# Reading a nanobody's interface with a LysR-type domain

The target is an HTH lysR-type domain-containing protein from Pseudomonadota, and the binder is a nanobody of 121 residues. Every structure here is a model, and every verdict on binding comes from computed interface scores rather than experiments.

Target sequence: MRDLNDLYYFVQVVDYGGFAPAGRALGMPKSKLSRRIALLEESLGVRLLQRSSRRFAVTDIGQEYYQRCQAMLVC

Starting nanobody: QVQLQESGGGLVQAGGSLRLSCAASGRSIKNYIMGWYRQAPGKERELVATIKVGGRTEYADSVRGRFTIARDNAKNTVYLQMNSLNPEDTAVYYCNAIQGDMYDDDYDNYWGQGTQVTVSS

In silico complex, binder last:
Amino acid sequence: MRDLNDLYYFVQVVDYGGFAPAGRALGMPKSKLSRRIALLEESLGVRLLQRSSRRFAVTDIGQEYYQRCQAMLVC
Amino acid sequence: QVQLQESGGGLVQAGGSLRLSCAASGRSIKNYIMGWYRQAPGKERELVATIKVGGRTEYADSVRGRFTIARDNAKNTVYLQMNSLNPEDTAVYYCNAIQGDMYDDDYDNYWGQGTQVTVSS
Repeated sequence: MRDLNDLYYFVQVVDYGGFAPAGRALGMPKSKLSRRIALLEESLGVRLLQRSSRRFAVTDIGQEYYQRCQAMLVC
Repeated sequence: QVQLQESGGGLVQAGGSLRLSCAASGRSIKNYIMGWYRQAPGKERELVATIKVGGRTEYADSVRGRFTIARDNAKNTVYLQMNSLNPEDTAVYYCNAIQGDMYDDDYDNYWGQGTQVTVSS
């Protein structure tokens, strides 16, 4: 199930540059945020974040998806 | 390791414009939050502008509408276009790059050496 909140959560993770700072901004535990993004990735069949990296990194597909999410979230 | 080198500073008359560049080397900046800070003599360093990994920008109120931050990941460079300059903009301008951890609340934080901007009346 794709939730529009998950698109917003992904955008915030990218903008804040990691699960910890995004979790603080959203008022939610970073582990819950990470799980929501992982479920989004499973539903899309792609990886949006480079989770094998210790440092925050977005995949090439993740950058493209970010741009599409931004467009959809603007009214 | 990221090394940051600013350029484009100088002396300009009030009302004029300057474009600062921050060339990065060592690593691609595409996953970094990039920013410009400034420090006037006797004052604390203050945020001027940031540009997020995805391209969203934020500005200090004092520069909103006059300054524009941009990133060019292909050239590994960040710019600050400064228009309608006034003497209060006189400061050393520093480029900043931040990359946090994916999960943990830690980060790398890199600074350039700074470039002087002087606005005369």

Numbering runs sequentially along each chain rather than following an antibody scheme, and all replacements are in the nanobody.

At the start, all three binding loops engage the target. CDR1 lies against target Tyr16, Ala57, Val58 and Asp60, while CDR2 meets target Val14, Asp15, Phe56 and Gln67. CDR3 hydrogen-bonds through its backbone, rests Met102 against nonpolar side chains, and pairs its aspartates with target Arg24, Arg54 and Arg55. Each mutant is built on the incumbent, the best design so far, and compared with it.

## The CDR2 and CDR3 contacts

Problem: What happens with Arg56 to Ile, Asp104 to Ser and Asp105 to Glu?

Solution: The mutant is inferior by the score. Glu105 keeps the salt bridge to target Arg24, and position 104 stays peripheral. Ile56 still touches target Asp15 but cannot pair with its charge, which is the likeliest cost.

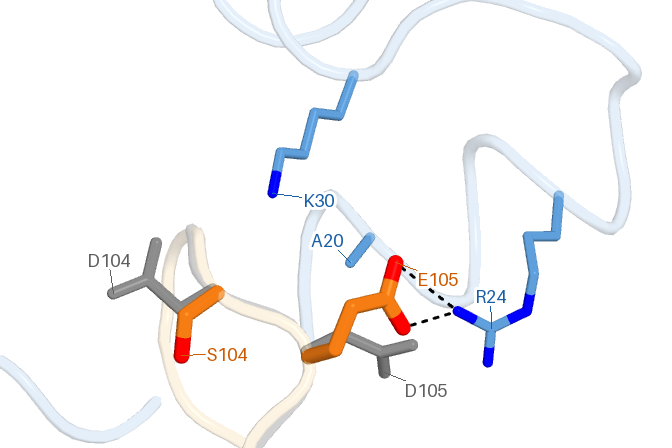
Asp105 to Glu and Asp104 to Ser near target Ala20, Arg24 and Lys30, with old side chains gray, new ones orange and target residues blue. Here and below, any dashes link polar atoms that lie close in one sampled model; the discussion ignores those that don't recur across predictions.

Problem: How does Gly100 to Tyr fare?

Solution: It is superior by the score and becomes the incumbent. Glycine offers only a backbone hydrogen bond to target Phe56. Tyrosine keeps that bond and lays its ring against target Gly17 and Pro21. The added packing apparently outweighs Asp105 losing touch with target Ala20.

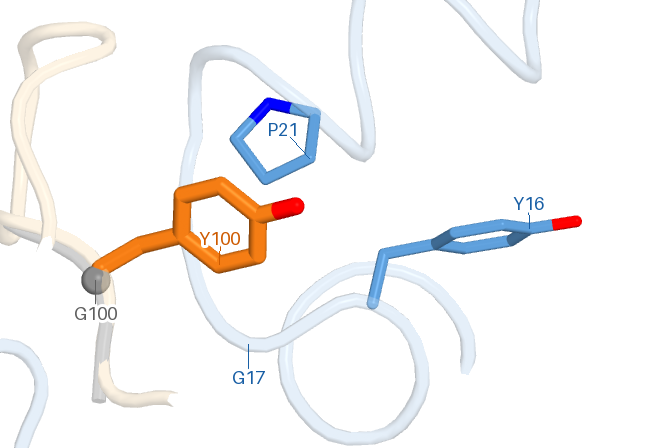
Gly100 to Tyr, with target Tyr16, Gly17 and Pro21.

Problem: And Val53 to Ala?

Solution: The score rates it inferior. Valine packs against target Val14 and Phe56, whereas alanine only grazes Val14. Two fewer methyl groups probably leave this nonpolar patch underfilled.

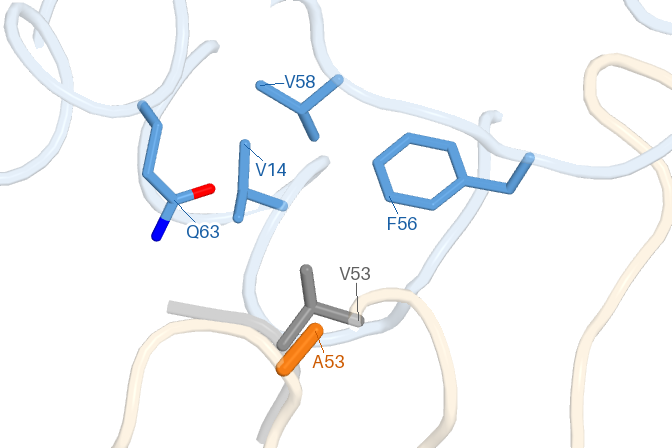
Val53 to Ala, with target Val14, Phe56, Val58 and Gln63.

Problem: What does Asp108 to Glu do?

Solution: The score is about level, so the incumbent stays. Both acids form a salt bridge with target Arg55, and the longer one's extra packing there brings no evident benefit.

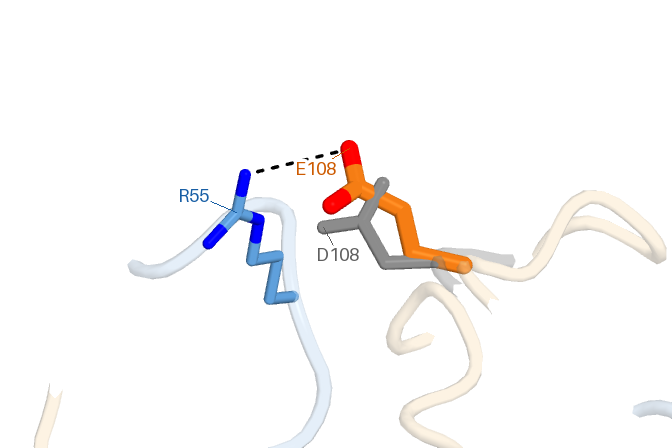
Asp108 to Glu, with target Arg55.

Problem: What follows from Lys52 to Arg with Met102 to Gly?

Solution: This pair is far inferior by the score. Arg52 adds contact with target Tyr16. Gly102 keeps the backbone bonds to target Phe19 and Arg54 but vacates the space among target Phe19, Leu49, Gln50 and Phe56, and Tyr103 loses its bond to target Arg51. The emptied, largely hydrophobic site is the main suspect.

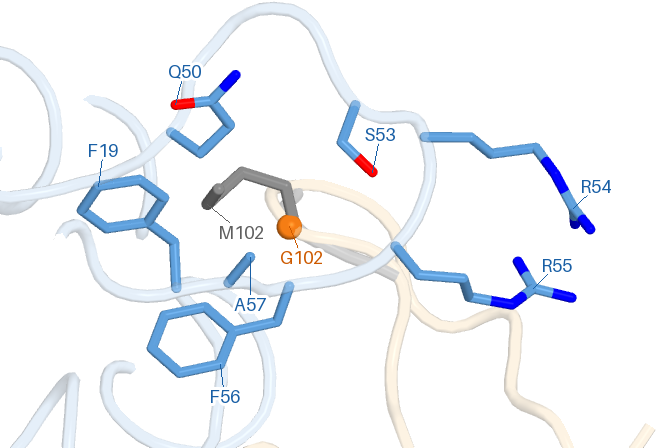
Met102 to Gly, with target Phe19, Gln50 and Ser53 through Ala57.

## Across the three loops

Problem: Where do Lys30 to His, Val53 to Gly and Asp101 to Glu lead?

Solution: They give a far inferior score. His30 drops the salt bridge to target Asp60, Gly53 gives up valine's packing, and Glu101 shifts its salt bridge from target Arg55 to Arg54. The loss at 53 echoes the alanine mutant, though all three may contribute.

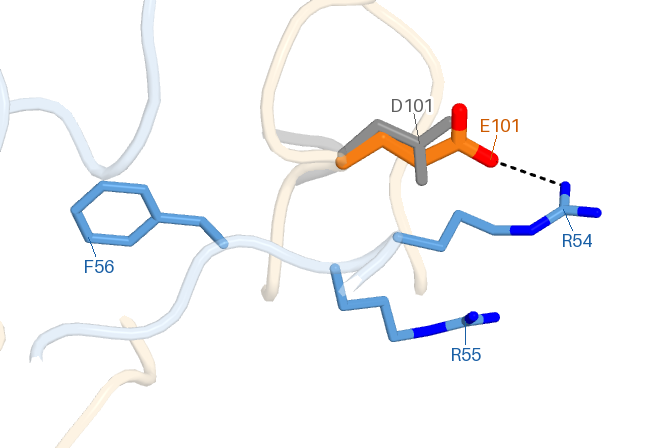
Asp101 to Glu, with target Arg54, Arg55 and Phe56.

Problem: What about Lys52 to Arg, Tyr100 to Pro and Tyr107 to Asp?

Solution: By the score, the mutant is inferior. Arg52 bonds to the backbone of target Asp15, and Asp107 finds no lasting partner. Pro100 touches target Gly17 and Phe56 but misses Pro21, while its neighbours Gln99 and Asp101 lose polar contacts. Proline's rigid ring may be unsettling the loop.

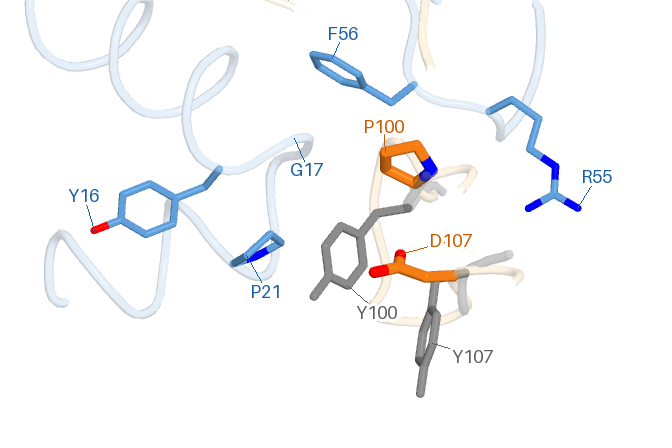
Tyr100 to Pro and Tyr107 to Asp, with target Tyr16, Gly17, Pro21, Arg55 and Phe56.

Problem: How do Asn31 to Trp, Arg56 to Thr and Tyr107 to Phe compare?

Solution: Together they score as inferior. Trp31 trades a hydrogen bond to the backbone of target Val58 for broad packing on target Val14, Phe56, Val58 and Gln63, and position 107 remains marginal. However, Thr56 loses the salt bridge to target Asp15, and nanobody Lys30 loses its own to Asp60. These losses could mask any benefit from the ring.

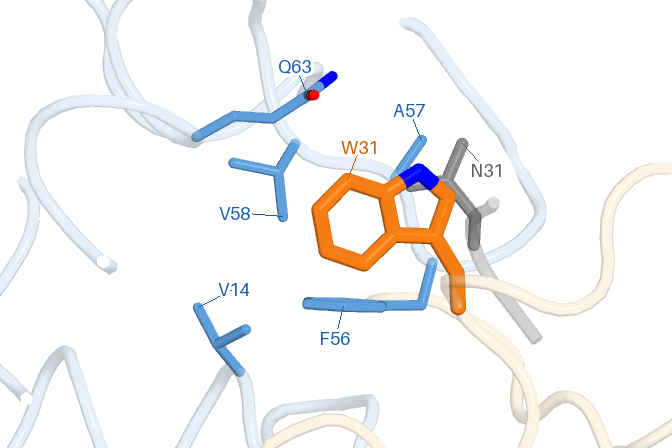
Asn31 to Trp, with target Val14, Phe56, Ala57, Val58 and Gln63.

Problem: What comes of Arg56 to Lys, Met102 to Gln and Asp105 to Gln?

Solution: The result is far inferior by the score. No reliable binding arrangement is predicted, so the new contacts cannot be read. Putting polar glutamine in methionine's hydrophobic site and removing the charge opposite target Arg24 are both plausible causes.

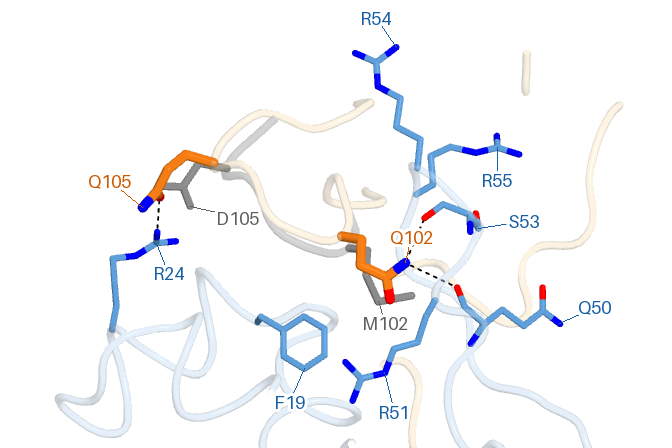
Met102 to Gln and Asp105 to Gln, with target Phe19, Arg24, Gln50, Arg51 and Ser53 through Arg55.

Problem: What is the effect of Asn31 to Phe, Lys52 to Phe and Asp101 to Ser?

Solution: The score finds this mutant superior, and all three replacements enter the incumbent. Phe31 spreads over target Phe56, Ala57, Val58 and Gln63, while Phe52 reaches target Tyr16 as well as Asp15. Ser101 gives up the salt bridge to target Arg55, and nanobody Lys30 loses its bridge too. Aromatic packing seems to repay these losses, although no single replacement can claim the gain.

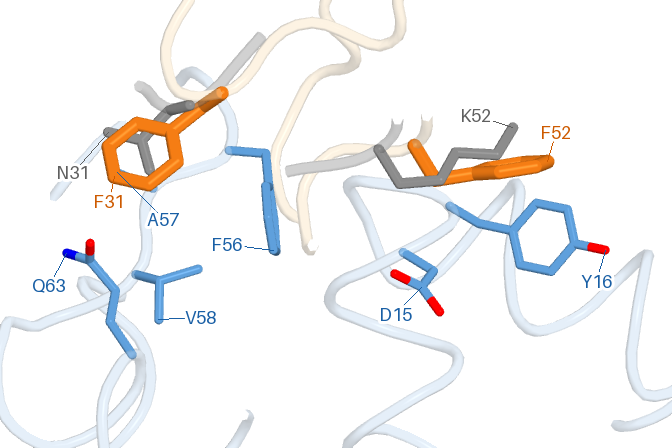
Asn31 to Phe and Lys52 to Phe, with target Asp15, Tyr16, Phe56 through Val58 and Gln63.

Problem: What if we make Phe31 to Asn, Tyr100 to Gly and Asp104 to Ser?

Solution: The score is far inferior. Asn31 regains its hydrogen bond and nanobody Lys30 its salt bridge, but two rings leave the interface, uncovering target Pro21 and much of the patch around Val58. Since position 104 hardly makes contact either way, the missing rings are the likelier explanation.

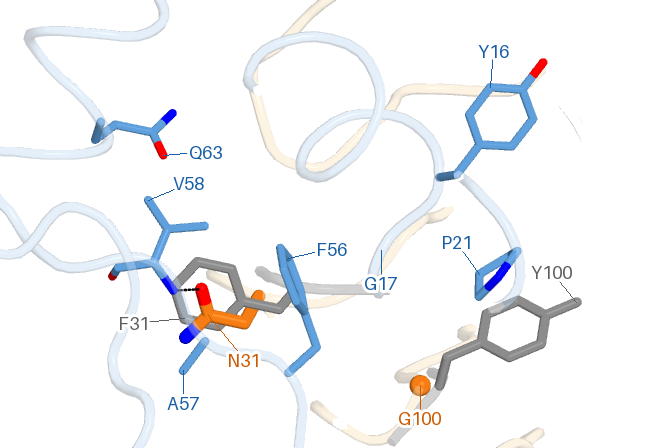
Phe31 to Asn and Tyr100 to Gly, with target Tyr16, Gly17, Pro21, Phe56 through Val58 and Gln63.

## CDR3 and the target's arginines

Problem: How do Tyr103 to Trp, Asp106 to Asn and Asp108 to Asn perform?

Solution: They roughly tie with the incumbent, which stays. Trp103 loses the hydrogen bond to target Arg51 but extends its packing from target Phe19 to Lys30, Ser31 and Ser34. Asn106 only brushes target Arg54, and Asn108 loses the salt bridge to Arg55. Gains and losses may cancel.

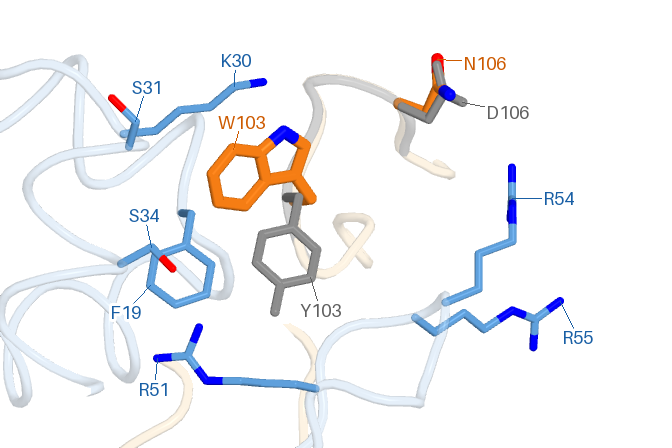
Tyr103 to Trp and Asp106 to Asn, with target Phe19, Lys30, Ser31, Ser34, Arg51, Arg54 and Arg55.

Problem: And Ser101 to Thr with Asp108 to Glu?

Solution: Superior by the score, this mutant takes over as incumbent. Serine skims the surface, whereas threonine, with its extra methyl, packs on target Arg54. Glu108 keeps the bridge to target Arg55, and Asp105 regains contact with target Ala20. The earlier tie for Glu108 points toward threonine, but that comparison involves a different background.

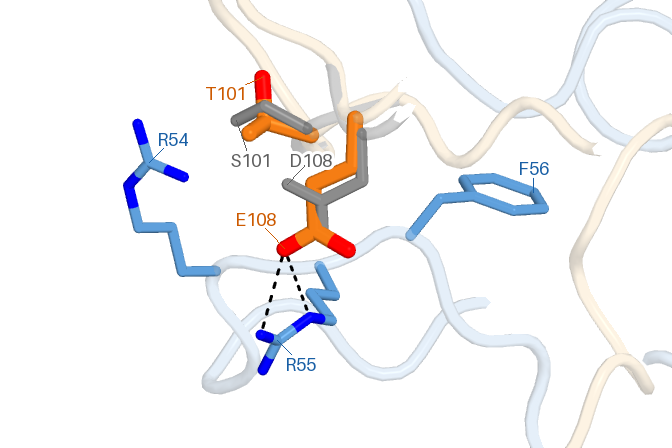
Ser101 to Thr and Asp108 to Glu, with target Arg54, Arg55 and Phe56.

Problem: What results from Arg56 to Tyr and Glu108 to Gly?

Solution: The pair scores as far inferior. Tyr56 makes only glancing contacts where arginine has a salt bridge to target Asp15 and a hydrogen bond to Tyr16. Gly108 abandons target Arg55. Losing charge pairs in two loops at once probably explains the drop.

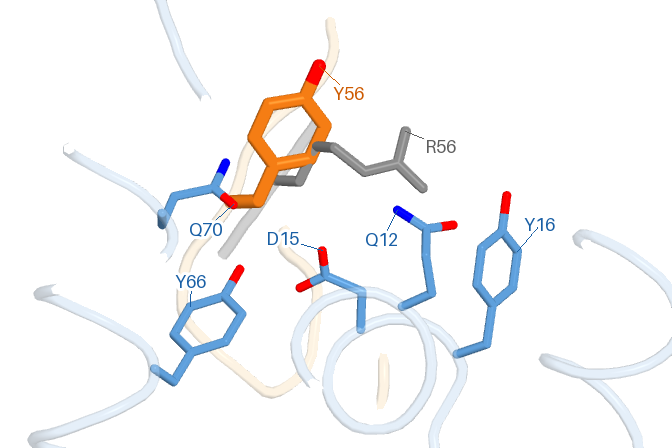
Arg56 to Tyr, with target Gln12, Asp15, Tyr16, Tyr66 and Gln70.

Problem: Where do Phe31 to Ile, Gln99 to Leu and Tyr103 to Asp leave us?

Solution: The score puts them far below the incumbent, and the modelled placement is too uncertain to show contacts. The replacements remove Phe31's ring, the amide with which Gln99 bonds to the backbone of target Phe56, and Tyr103's ring against target Phe19. Any of these could matter.

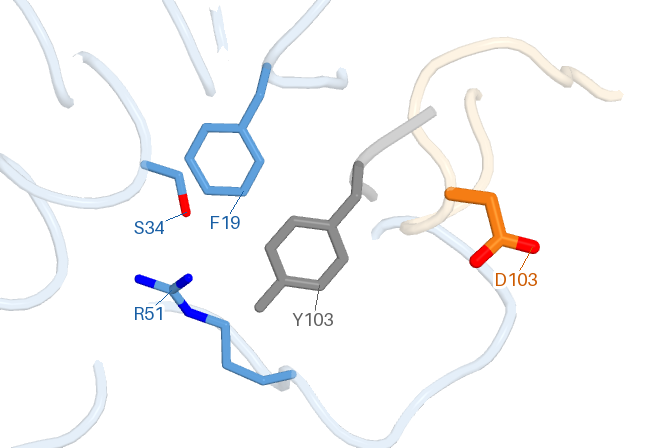
Tyr103 to Asp, with target Phe19, Ser34 and Arg51.

Problem: How does the combination of Phe52 to Lys, Tyr100 to Gly and Thr101 to Asp fare?

Solution: It proves far inferior by the score. Asp101 forms salt bridges with target Arg54 and Arg55, yet Lys52 misses target Tyr16, Gly100 misses Pro21, and CDR2 loses its backbone bonds to Asp15. The added charge pairs apparently cannot make up for that lost fit.

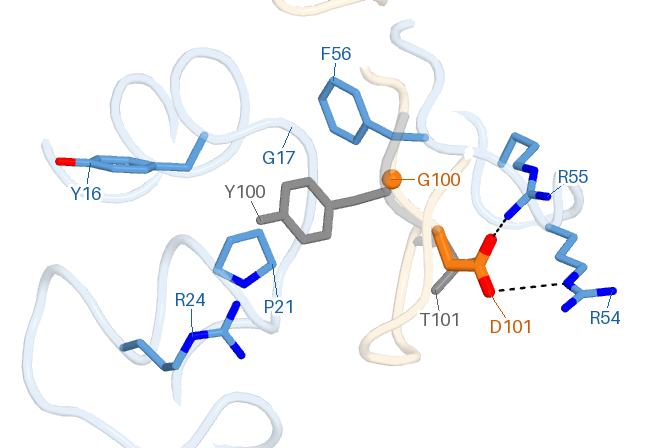
Thr101 to Asp and Tyr100 to Gly, with target Tyr16, Gly17, Pro21, Arg24 and Arg54 through Phe56.

Problem: What does Asp105 to Pro do alone?

Solution: It is inferior by the score. Proline still packs on target Ala20 but cannot form the salt bridge to Arg24. This suggests that the charge matters, though proline also constrains the backbone.

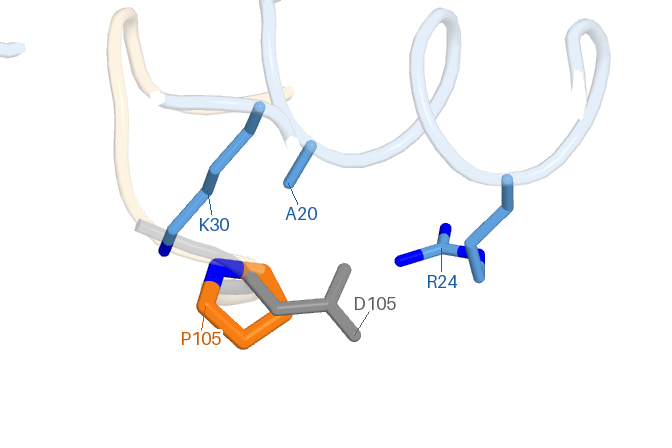
Asp105 to Pro, with target Ala20, Arg24 and Lys30.

## Around CDR1 and CDR2

Problem: What happens with Arg27 to Leu, Phe31 to Tyr and Asp106 to Gly?

Solution: A far inferior score follows. Leu27 removes a positive charge near target Arg55, but also the packing there. Gly106 loses a salt bridge that the incumbent makes with target Arg54, and Tyr31 holds no stable contact. Its hydroxyl may fit phenylalanine's site poorly, but this mutant cannot separate the causes.

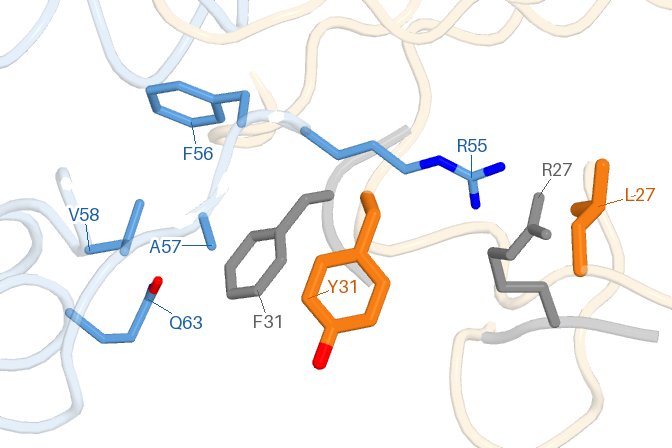
Phe31 to Tyr and Arg27 to Leu, with target Arg55 through Val58 and Gln63.

Problem: And Gly54 to Tyr?

Solution: By the score, it is far inferior. The ring packs on target Val14, Gln63 and Tyr66, but glycine's backbone bond to target Asp15 disappears and Phe31 loses contact with Gln63. The bulk probably displaces a loop that already fits closely.

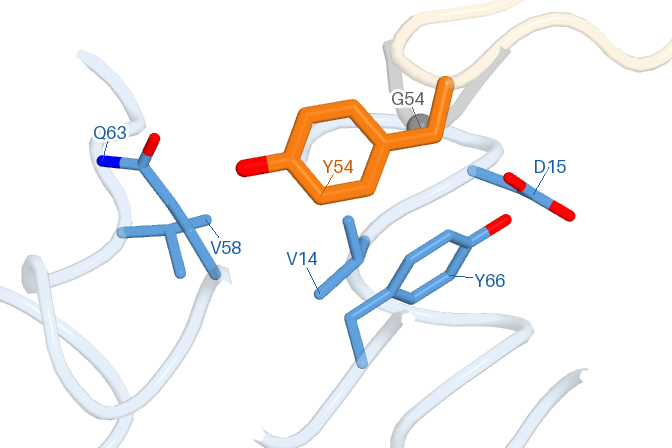
Gly54 to Tyr, with target Val14, Asp15, Val58, Gln63 and Tyr66.

## The whole interface

The best design carries Asn31 to Phe, Lys52 to Phe, Gly100 to Tyr, Asp101 to Thr and Asp108 to Glu. It is far superior to the start by the score, and its interface is predicted with confidence.

Final nanobody: QVQLQESGGGLVQAGGSLRLSCAASGRSIKFYIMGWYRQAPGKERELVATIFVGGRTEYADSVRGRFTIARDNAKNTVYLQMNSLNPEDTAVYYCNAIQYTMYDDDYENYWGQGTQVTVSS

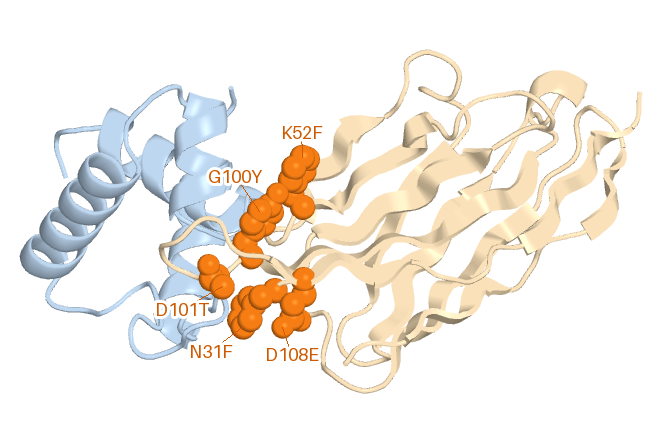
The final complex, with the target pale blue, the nanobody pale orange and side chains that differ from the start as orange spheres.

The predictions favor nonpolar packing supported by selected charge pairs. Single replacements give the clearest evidence: Tyr100 against target Pro21, Val53 against target Val14, a small Gly54 beside target Asp15, and an acid at 105 facing target Arg24.

Combined replacements suggest keeping Met102 between target Phe19 and Phe56, phenylalanines at 31 and 52 against target Val58 and Tyr16 respectively, and an aromatic at 103. They also favor Arg56 opposite target Asp15 and threonine at 101. At 108, either acid pairs with target Arg55.

The models discourage shrinking the packed side chains, crowding position 54, and stripping the charges from 56 and 105. An added ring appears to help when it covers open surface while leaving the loop's backbone bonds to the target intact.